The target is the transposon Tn7 transposition protein TnsD C-terminal domain-containing protein from Paenibacillus terrae.

Target sequence: MDWRDLLSTYSDEKIVNLRFKRPDVYRWLYSNDREWLLQYNLDRKTKAGTFVSRVNWVERDLELVSEVEKVCFEIMANTTQTIRITTNEIGRRLYKLPLLSNRLQRLPKTQMILERLNESVGDFQIRRIKNNVRLLHKRVGIPKSWQVKRVSGLRKEVWMKYEKQIEQEIRAVIEEEYL

Starting antibody Fv, numbered sequentially along each chain: VH: DVQLQESGPSLVKPSQTLSLTCSVTGDSITSDFWSWIRKFPGNRLEYMGYVTDNGNTDYNPSLKSRISITRDTSKNQYYLDLNSVTTEDTATYYCANNNGPYWGQGTLVTVSA VL: DIVLTQSPATLSVTPGNSVSLSCRASQSVFFWLHWYQQKSHESPRLLIKYADMRESGIPSRFRGRGRGTRFRLSINSVETEDFGMYFCQQVLSITYTFGGGTKLEIK

This is the structural model for those sequences.
């Protein structure tokens, strides 16, 4: 791998710019010379010239907890497109998949919140049904069960599994309208 | 250290607009999501709505026709406007970051003729 | 809306004893439930996120548990500083409803 030769070509650019322009090289560095890459980024972020160790895992863990919570809120707030909350989806949105996949043992608070926030398929489908009933209500009034099944991507073989939940949510919308 | 402080009138007449300001220090309002919550007499809490780091908003459906949350990133402030108030809007109003833990001290607003 | 019912409305306890506060949801909120404390003349203080995750700086005597429609906040060996109001909050939907609260007072 000629990454050191490539970096000499980009000698005046920040590693952040390299991430944007050459994500393949950035990913290789993250996997193979990660300590150097993270220390370089940390040094660039310090303002007061305070000494920063190679990686401050405690501070990084706390920052990641906050970032994970913000991403989770954004996923939950988007009721027009229900996305399953998973470690991979959160990592993808943060551009930190390798960190969250390979280094969680150094990030105990982040690991704990990711384990809490992960949705089972069943929990996700119920949340998607809830969101889609409300979305359909805005467009067509009181939605019919088949409309909810269609927009929720429910395959024919599992329609009956969620029938009761769909009926419950449609009734909830009717009750709210008459309050 | 992040601090929030509500400011605005303590008395508003019915049918007027209640307008409050939340001043944030110790962090940029573009780095978090921010909300308004109110506490009625009798200790009932109501979540009113939020504004995101990108300026997007969403509101409690019970208030959606009357509420507006806005921000001014240059002043590091965000705002609550509640239109057409009645005496039932008398409450202590709090600003807070949306996922906690930072809350303002709260400001009592009385709606009275 | 998701209605949260807290019980008891008032709970009297002698310092040193343990208590458990109840929050019941009208429909499942899975684990999307937070607990707050509010002392007189103070703002709400976040204690527990996501049913059982204690916030930084919150003493270990506070413990949350539950899933679905039934949740509890336990306080082991109540201290004098623990008296005040306790609220549960659902954060499953944007309406983010609160329970009516439980007042914890000295016996």
């Amino acid at each position: 791998m000629d990454w050191r030769d490539l970096l000499s070509t980009y000698s005046d650019e920040k590693i952040v710019n390299l991430r944007f322009k050459r994500p393949d090289v950035y990913r290789w560095l993250y996997s193979n010379d990660r300590e150097w890459l993270l220390q370089y980024n940390l040094d660039r972020k310090t303002k007061a010239g305070t000494f920063v160790s190679r990686v401050n895992w405690v501070e990084r863990d706390l920052e990641l907890v906050s970032e994970v919570e913000k991403v989770c809120f954004e996923i939950m707030a988007n009721t027009t497109q229900t996305i399953r909350i998973t470690t991979n989806e959160i990592g993808r949105r943060l551009y930190k998949l390798p960190l969250l996949s390979n280094r969680l043992q150094r990030l105990p608070k982040t690991q704990m919140i990711l384990e809490r926030l992960n949705e089972s398929v069943g929990d996700f489908q119920i949340r998607r049904i809830k969101n889609n009933v409300r979305l359909l209500h805005k467009r067509v009034g009181i939605p019919k069960s088949w409309q909810v099944k269609r927009v929720s991507g429910l395959r024919k073989e599992v329609w009956m599994k969620y029938e009761k939940q769909i009926e419950q949510e449609i009734r909830a919308v009717i009750e709210e309208e008459y309050l | 250290d992040v601090q929030l402080q509500e400011s605005g009138p303590s008395l508003v007449k019915p049918s007027q607009t209640l307008s409050l300001t939340c001043s944030v220090t110790g962090d940029s309002i573009t780095s978090d999501f921010w909300s308004w919550i109110r506490k009625f007499p009798g200790n009932r809490l109501e979540y009113m709505g939020y504004v995101t780091d990108n300026g997007n908003t969403d509101y409690n459906p019970s208030l959606k026709s009357r509420i507006s949350i806005t921000r001014d990133t240059s002043k590091n402030q965000y705002y609550l406007d509640l239109n057409s108030v009645t005496t039932e809007d008398t409450a202590t109003y709090y600003c807070a970051n949306n996922n906690g833990p930072y809350w303002g001290q709260g400001t009592l607003v009385t709606v009275s003729a | 809306d998701i209605v949260l019912t807290q019980s008891p409305a008032t709970l009297s306890v002698t310092p040193g004893n343990s208590v458990s506060l109840s929050c019941r949801a009208s429909q499942s909120v899975f684990f999307w439930l937070h607990w707050y404390q509010q002392k007189s003349h103070e703002s709400p203080r976040l204690l527990i996120k996501y049913a059982d995750m204690r916030e930084s700086g919150i003493p270990s005597r506070f413990r949350g548990r539950g899933r679905g429609t039934r949740f509890r906040l336990s306080i082991n060996s109540v201290e004098t500083e623990d008296f005040g109001m306790y609220f549960c909050q659902q954060v499953l939907s944007i309406t983010y409803t609160f329970g009516g609260g439980t007042k914890l007072e000295i016996k």

All structures and effects on binding here are computed, not measured.

## Mutant 1

Does VL leucine 92 to isoleucine make a better binder?

Result: No, it is predicted to be worse, so the starting design remains the template. Leu92 in CDR-L3 only grazes target Met76, yet the mutant cannot be placed reliably on the target. So faint a contact does not explain the loss.

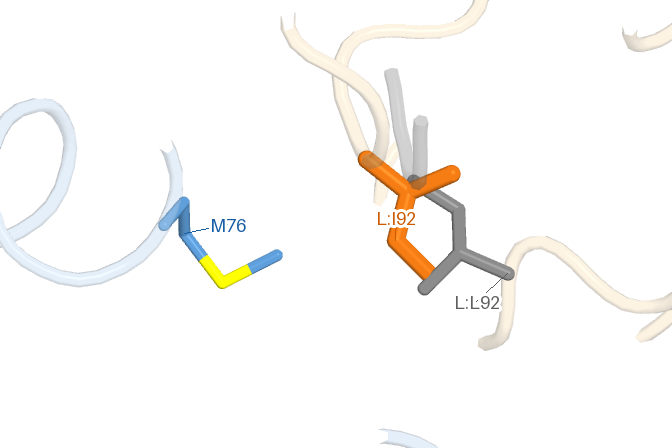
VL leucine 92 to isoleucine beside target Met76, with the old side chain gray, the new one orange and the target blue. Each close-up shows one of several predicted models, with close polar atoms joined by dashes; the discussion ignores those that don't recur across predictions.

## Mutant 2

Might VL phenylalanine 30 to leucine be expected to weaken binding?

Result: No; this mutant should bind better, and it becomes the template. Leucine keeps this CDR-L1 position's packing against target Asp123 and Ile126, while VL Ser28 gains a backbone hydrogen bond to target Lys130. The smaller side chain may let the loop settle differently.

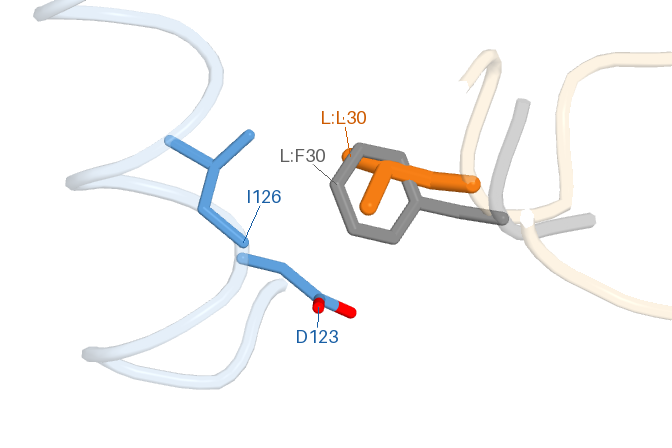
VL phenylalanine 30 to leucine, with target Asp123 and Ile126.

## Mutant 3

Is the VL threonine 95 to isoleucine mutant a stronger binder than the template?

Result: Yes, it is predicted to be stronger, and the mutation is kept. Neither side chain makes lasting contact with the target, but neighbouring VL Ile94 now packs against target Met76. The benefit may be indirect, through the shape of CDR-L3.

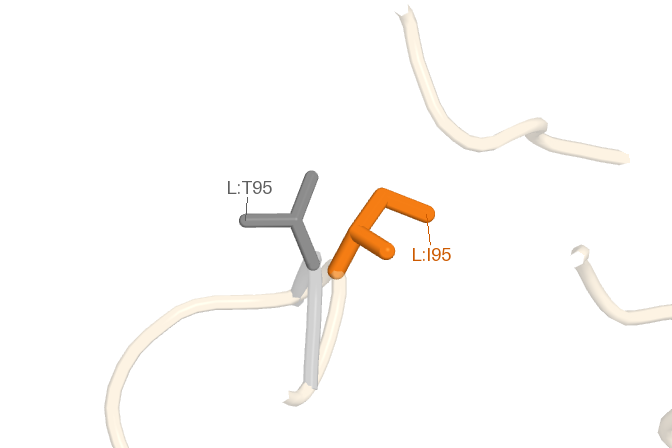
VL threonine 95 to isoleucine, with no target residue near enough to show.

## Mutant 4

If the template acquires VL tryptophan 32 to phenylalanine, which way does binding move?

Result: Sharply downward, the prediction says, and the mutation is dropped. Trp32 in CDR-L1 rests on a hydrophobic patch of target Cys72, Met76, Ile85 and Leu117. The mutant has no dependable binding pose, perhaps because a single ring cannot span that patch.

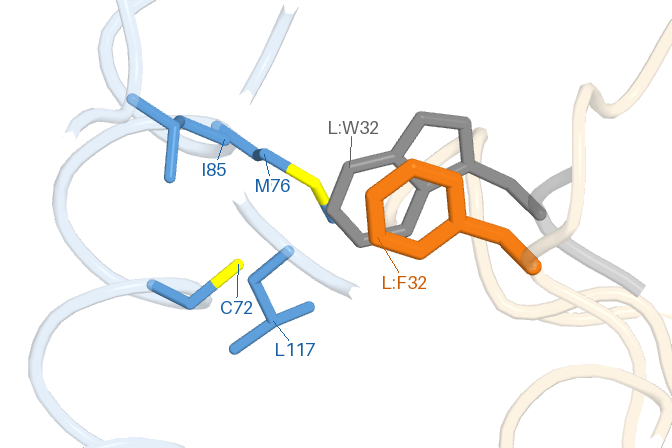
VL tryptophan 32 to phenylalanine, with target Cys72, Met76, Ile85 and Leu117.

## Mutant 5

With VL tyrosine 50 to histidine, does the binder become less sticky?

Result: Yes, far less sticky as modelled, so the template stands. Tyr50 in CDR-L2 hydrogen-bonds to target Glu69, lies against Ile113, Arg116 and Leu117, and makes a backbone hydrogen bond to Arg116. The mutant's placement is uncertain; shorter, more polar histidine probably cannot supply both the reach and the packing.

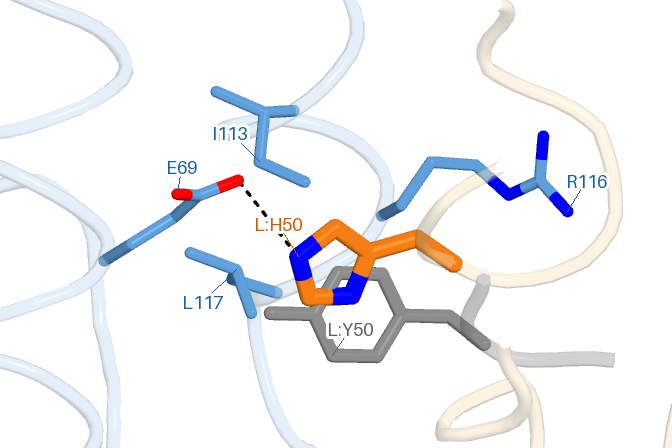
VL tyrosine 50 to histidine, with target Glu69, Ile113, Arg116 and Leu117.

## Mutant 6

Do VH phenylalanine 33 to asparagine and VL alanine 51 to histidine make a better binder?

Result: No, a worse one is predicted, and neither is kept. Phe33 in CDR-H1 covers target Lys70, Phe73 and Glu74, whereas asparagine retains only Phe73. VL His51 adds packing against target Arg116, but VL Ser28 loses its bond to target Lys130 and VL Leu30 leaves target Ile126. The losses seem to outweigh the gain.

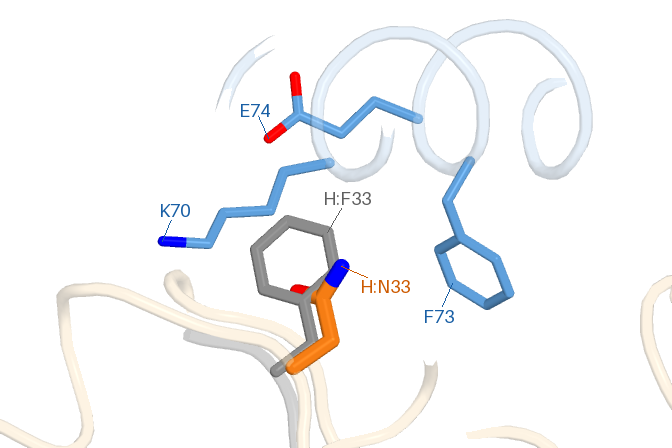
VH phenylalanine 33 to asparagine, with target Lys70, Phe73 and Glu74.

## Mutant 7

Might VH asparagine 98 to isoleucine, VL tyrosine 50 to glutamate and VL leucine 92 to aspartate weaken binding?

Result: Yes, much poorer binding is expected, and the template is unchanged. In the template, VH Asn98 meets target Phe73, and VL Leu92 now lies against target Arg127 and Lys130. No reliable pose emerges for the mutant. Swapping the VL Tyr50 ring for a negative charge beside target Glu69 is plausibly costly, though its share cannot be separated.

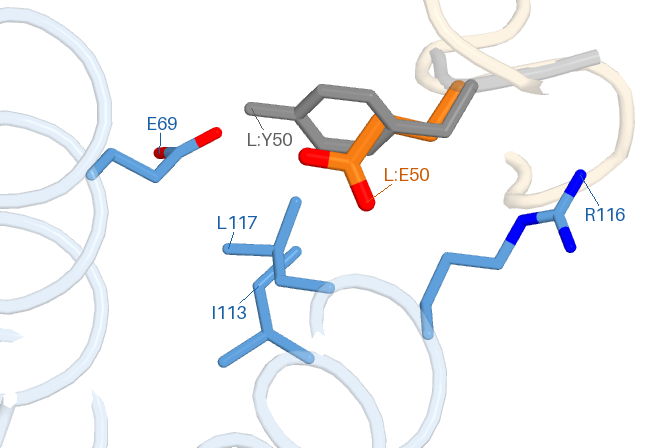
VL tyrosine 50 to glutamate, overlaid on the template's pose, with target Glu69, Ile113, Arg116 and Leu117.

## Mutant 8

Is the VH asparagine 98 to lysine mutant a stronger binder than the template?

Result: No, it is computed to be far weaker and is set aside. Asn98 in CDR-H3 sits against target Phe73, and the mutant cannot be positioned with confidence. A long, charged side chain may fit poorly beside that nonpolar ring.

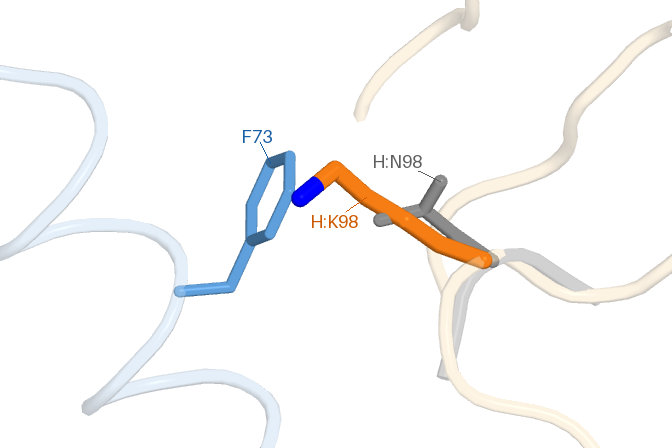
VH asparagine 98 to lysine, overlaid on the template's pose, with target Phe73.

## Mutant 9

If the template acquires VL serine 28 to tyrosine and VL leucine 30 to phenylalanine, which way does binding move?

Result: Upward, by prediction, and both carry forward. Tyr28 keeps the backbone hydrogen bond to target Lys130. The restored Phe30 reaches target Arg127 and Lys130 as well as Asp123 and Ile126, while VL Leu92 trades target Arg127 for Met76. Since leucine does better alongside Ser28, the preference at VL 30 appears to depend on its surroundings.

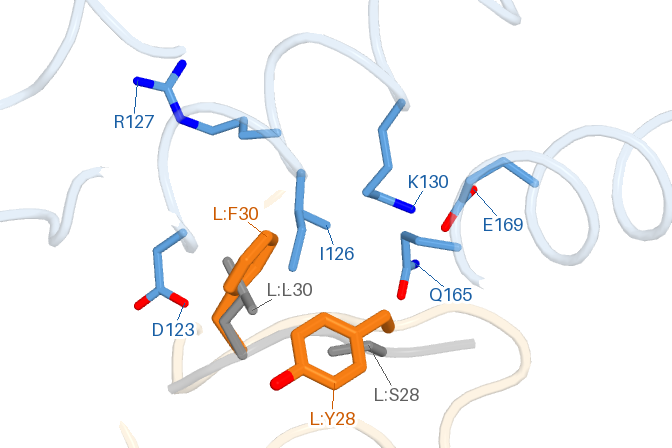
VL serine 28 to tyrosine and leucine 30 to phenylalanine, with target Asp123, Ile126, Arg127 and Lys130.

## Mutant 10

With VL phenylalanine 30 to leucine, tryptophan 32 to phenylalanine and methionine 53 to arginine, does the binder become less sticky?

Result: Yes, it is predicted to be far less sticky, with no trustworthy pose, and none is kept. Both CDR-L1 mutations shrink packing side chains, and losing VL Trp32 is already damaging alone. VL Met53 lies against target Met112, Ile113 and Arg116, where another arginine could be repelled.

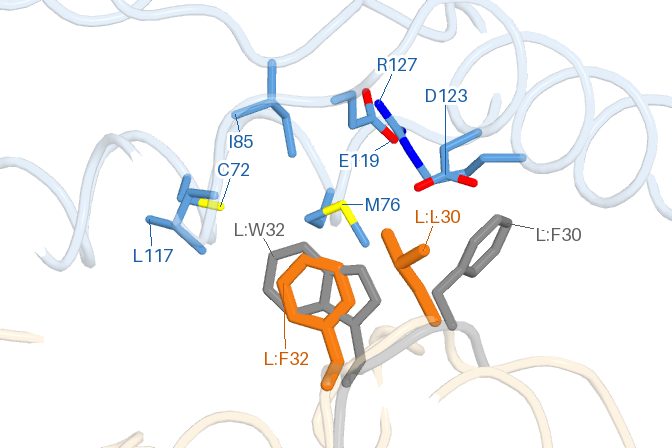
VL tryptophan 32 to phenylalanine and phenylalanine 30 to leucine, overlaid on the template's pose, with target Met76, Ile85, Leu117, Asp123 and Arg127.

## Mutant 11

Do VH serine 31 to glutamate, VH aspartate 32 to leucine and VL leucine 92 to tyrosine make a better binder?

Result: Yes, a better one is predicted, and it becomes the template. VH Glu31 preserves a backbone hydrogen bond to target Lys70, while VH 32 goes from brushing Lys70 to brushing target Ser66. VL Tyr92 keeps target Met76 and Lys130 and adds Arg127. Its broad ring may suit those long side chains, but no single mutation can take the credit.

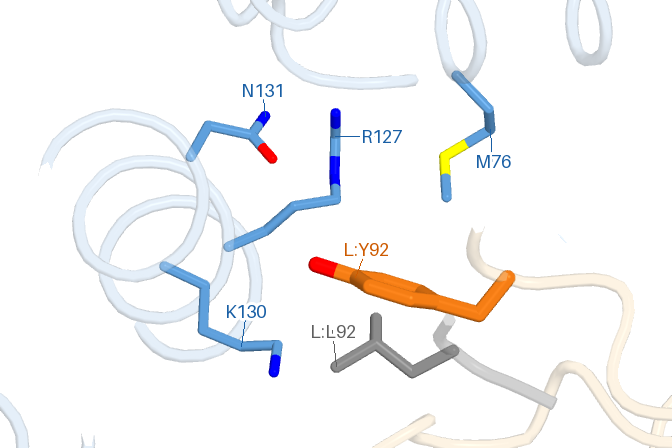
VL leucine 92 to tyrosine, with target Met76, Arg127, Lys130 and Asn131.

## Mutant 12

Might VH glutamate 31 to aspartate, tyrosine 50 to methionine and threonine 52 to valine weaken binding?

Result: Yes, far poorer binding is expected, so the template stays. VH Glu31 has its backbone bond to target Lys70, VH Tyr50 in CDR-H2 leans on target Phe73, and VH Thr52 makes no consistent contact. The mutant's pose is unresolved; lost aromatic packing against Phe73 is one possible cause.

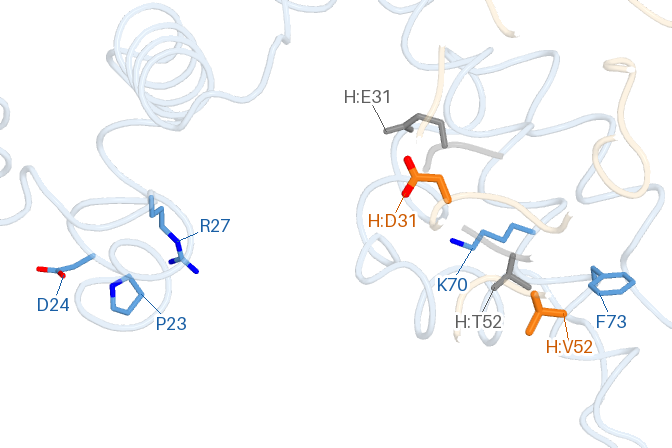
VH glutamate 31 to aspartate and threonine 52 to valine, with target residues including Lys70 and Phe73.

## Mutant 13

Is the mutant with VL phenylalanine 30 to histidine and tyrosine 92 to arginine a stronger binder?

Result: No, it is modelled as much weaker and is discarded. The binder shifts, leaving both positions with only glancing contacts. VL Gln27 and Tyr28 lose hydrogen bonds to target Glu176 and Lys130, respectively, and VL Phe31 leaves target Leu117, although VL Trp32 regains target Cys72. Arginine may be unwelcome beside positively charged target Arg127 and Lys130.

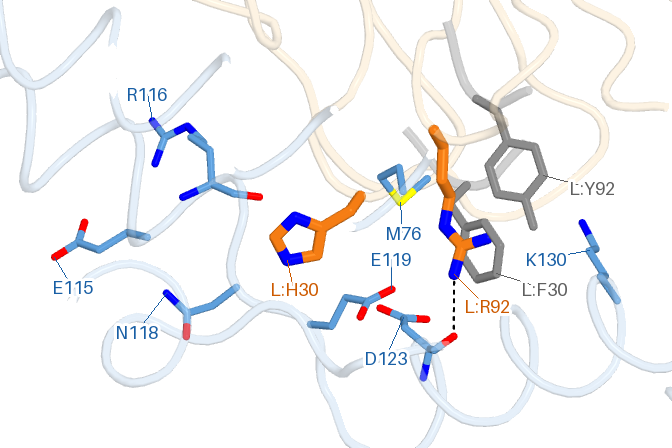
VL phenylalanine 30 to histidine and tyrosine 92 to arginine, with target Met76, Arg116, Asn118, Glu119 and Asp123.

## Mutant 14

If the current template acquires VL tryptophan 32 to phenylalanine, which way does binding move?

Result: Steeply downward, as computed, so tryptophan stays. Here Trp32 spans target Met76, Ile85 and Leu117, while phenylalanine holds only Met76. The bonds from VL Gln27 to target Glu176 and VL Tyr28 to target Lys130 disappear, and VL Phe30 leaves target Arg127. The larger ring seems to anchor the whole loop.

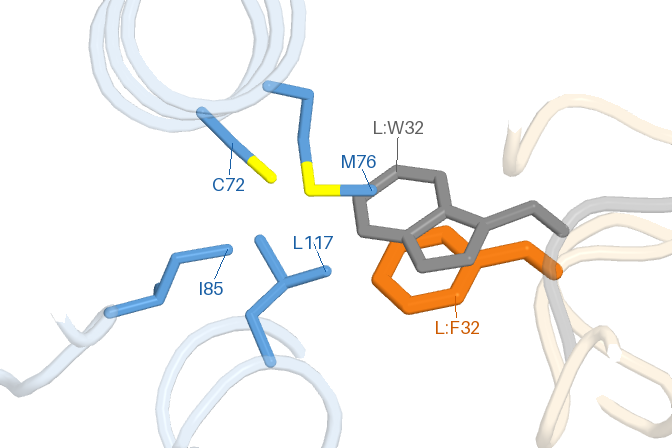
VL tryptophan 32 to phenylalanine, with target Cys72, Met76, Ile85 and Leu117.

## Mutant 15

With VH glutamate 31 to aspartate, VL phenylalanine 30 to asparagine and VL tyrosine 50 to glutamate, does the binder become less sticky?

Result: Yes, it is expected to be far less sticky, and the template is retained. No convincing pose is found. The VL mutations remove rings that cover target Ile126 and Arg127 on one side and Ile113 and Leu117 on the other, and VL Glu50 may repel target Glu69. The three effects cannot be separated.

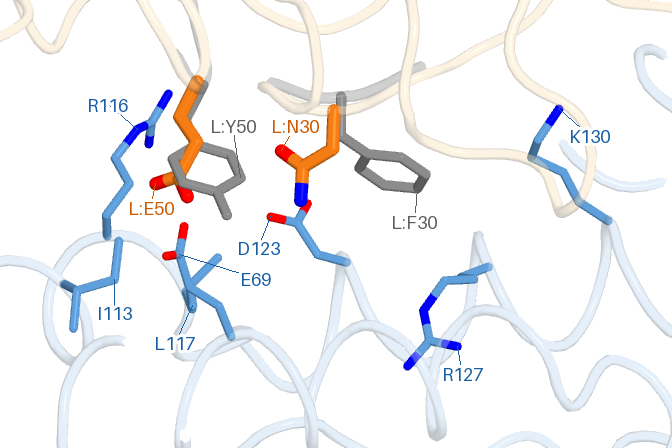
VL tyrosine 50 to glutamate and phenylalanine 30 to asparagine, overlaid on the template's pose, with target Glu69, Ile113, Arg116, Asp123 and Arg127.

## What the predictions favor

Mutant 11 is the best design overall, predicted to bind far better than the start. It differs by VH Glu31 and Leu32 and VL Tyr28, Tyr92 and Ile95.

Final sequence: VH: DVQLQESGPSLVKPSQTLSLTCSVTGDSITELFWSWIRKFPGNRLEYMGYVTDNGNTDYNPSLKSRISITRDTSKNQYYLDLNSVTTEDTATYYCANNNGPYWGQGTLVTVSA VL: DIVLTQSPATLSVTPGNSVSLSCRASQYVFFWLHWYQQKSHESPRLLIKYADMRESGIPSRFRGRGRGTRFRLSINSVETEDFGMYFCQQVYSIIYTFGGGTKLEIK

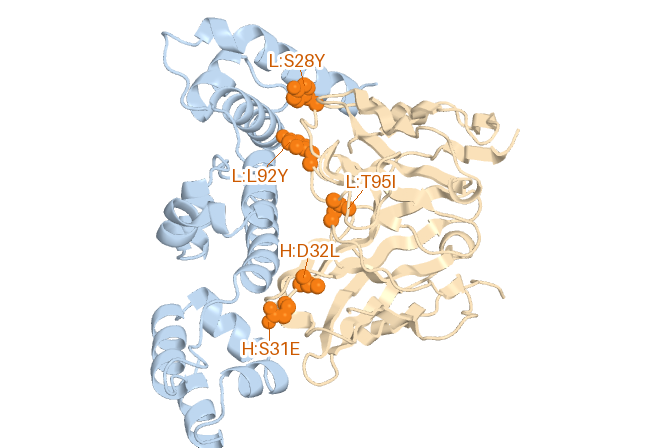
The final complex, with the target pale blue, the binder pale orange and side chains that differ from the start as orange spheres.

The predictions favor large aromatic side chains against this mostly helical site. The clearest cases are VL Trp32, on target Met76, Ile85 and Leu117, and VL Tyr50, which covers target Ile113, Arg116 and Leu117 while bonding to Glu69. VH Phe33, VH Tyr50 and VL Tyr96 gather around target Phe73. VL Tyr28, Phe30 and Tyr92 appear to suit the target stretch from Asp123 to Lys130, though they gain only in combined mutants and leucine can also serve at VL 30. VL Ile95 helps without steady contact.

Complementary charges complete the modelled interface, although none is tested: VL Lys49, Asp52 and Arg67 pair with target Glu69, Arg116 and Asp123, respectively.

The predictions disfavor smaller rings at VL 32 and 50, lysine at VH 98 and isoleucine at VL 92. Combined mutants also argue, less directly, against charges at VL 50, 53 and 92, polar side chains at VL 30, and removing the rings around target Phe73.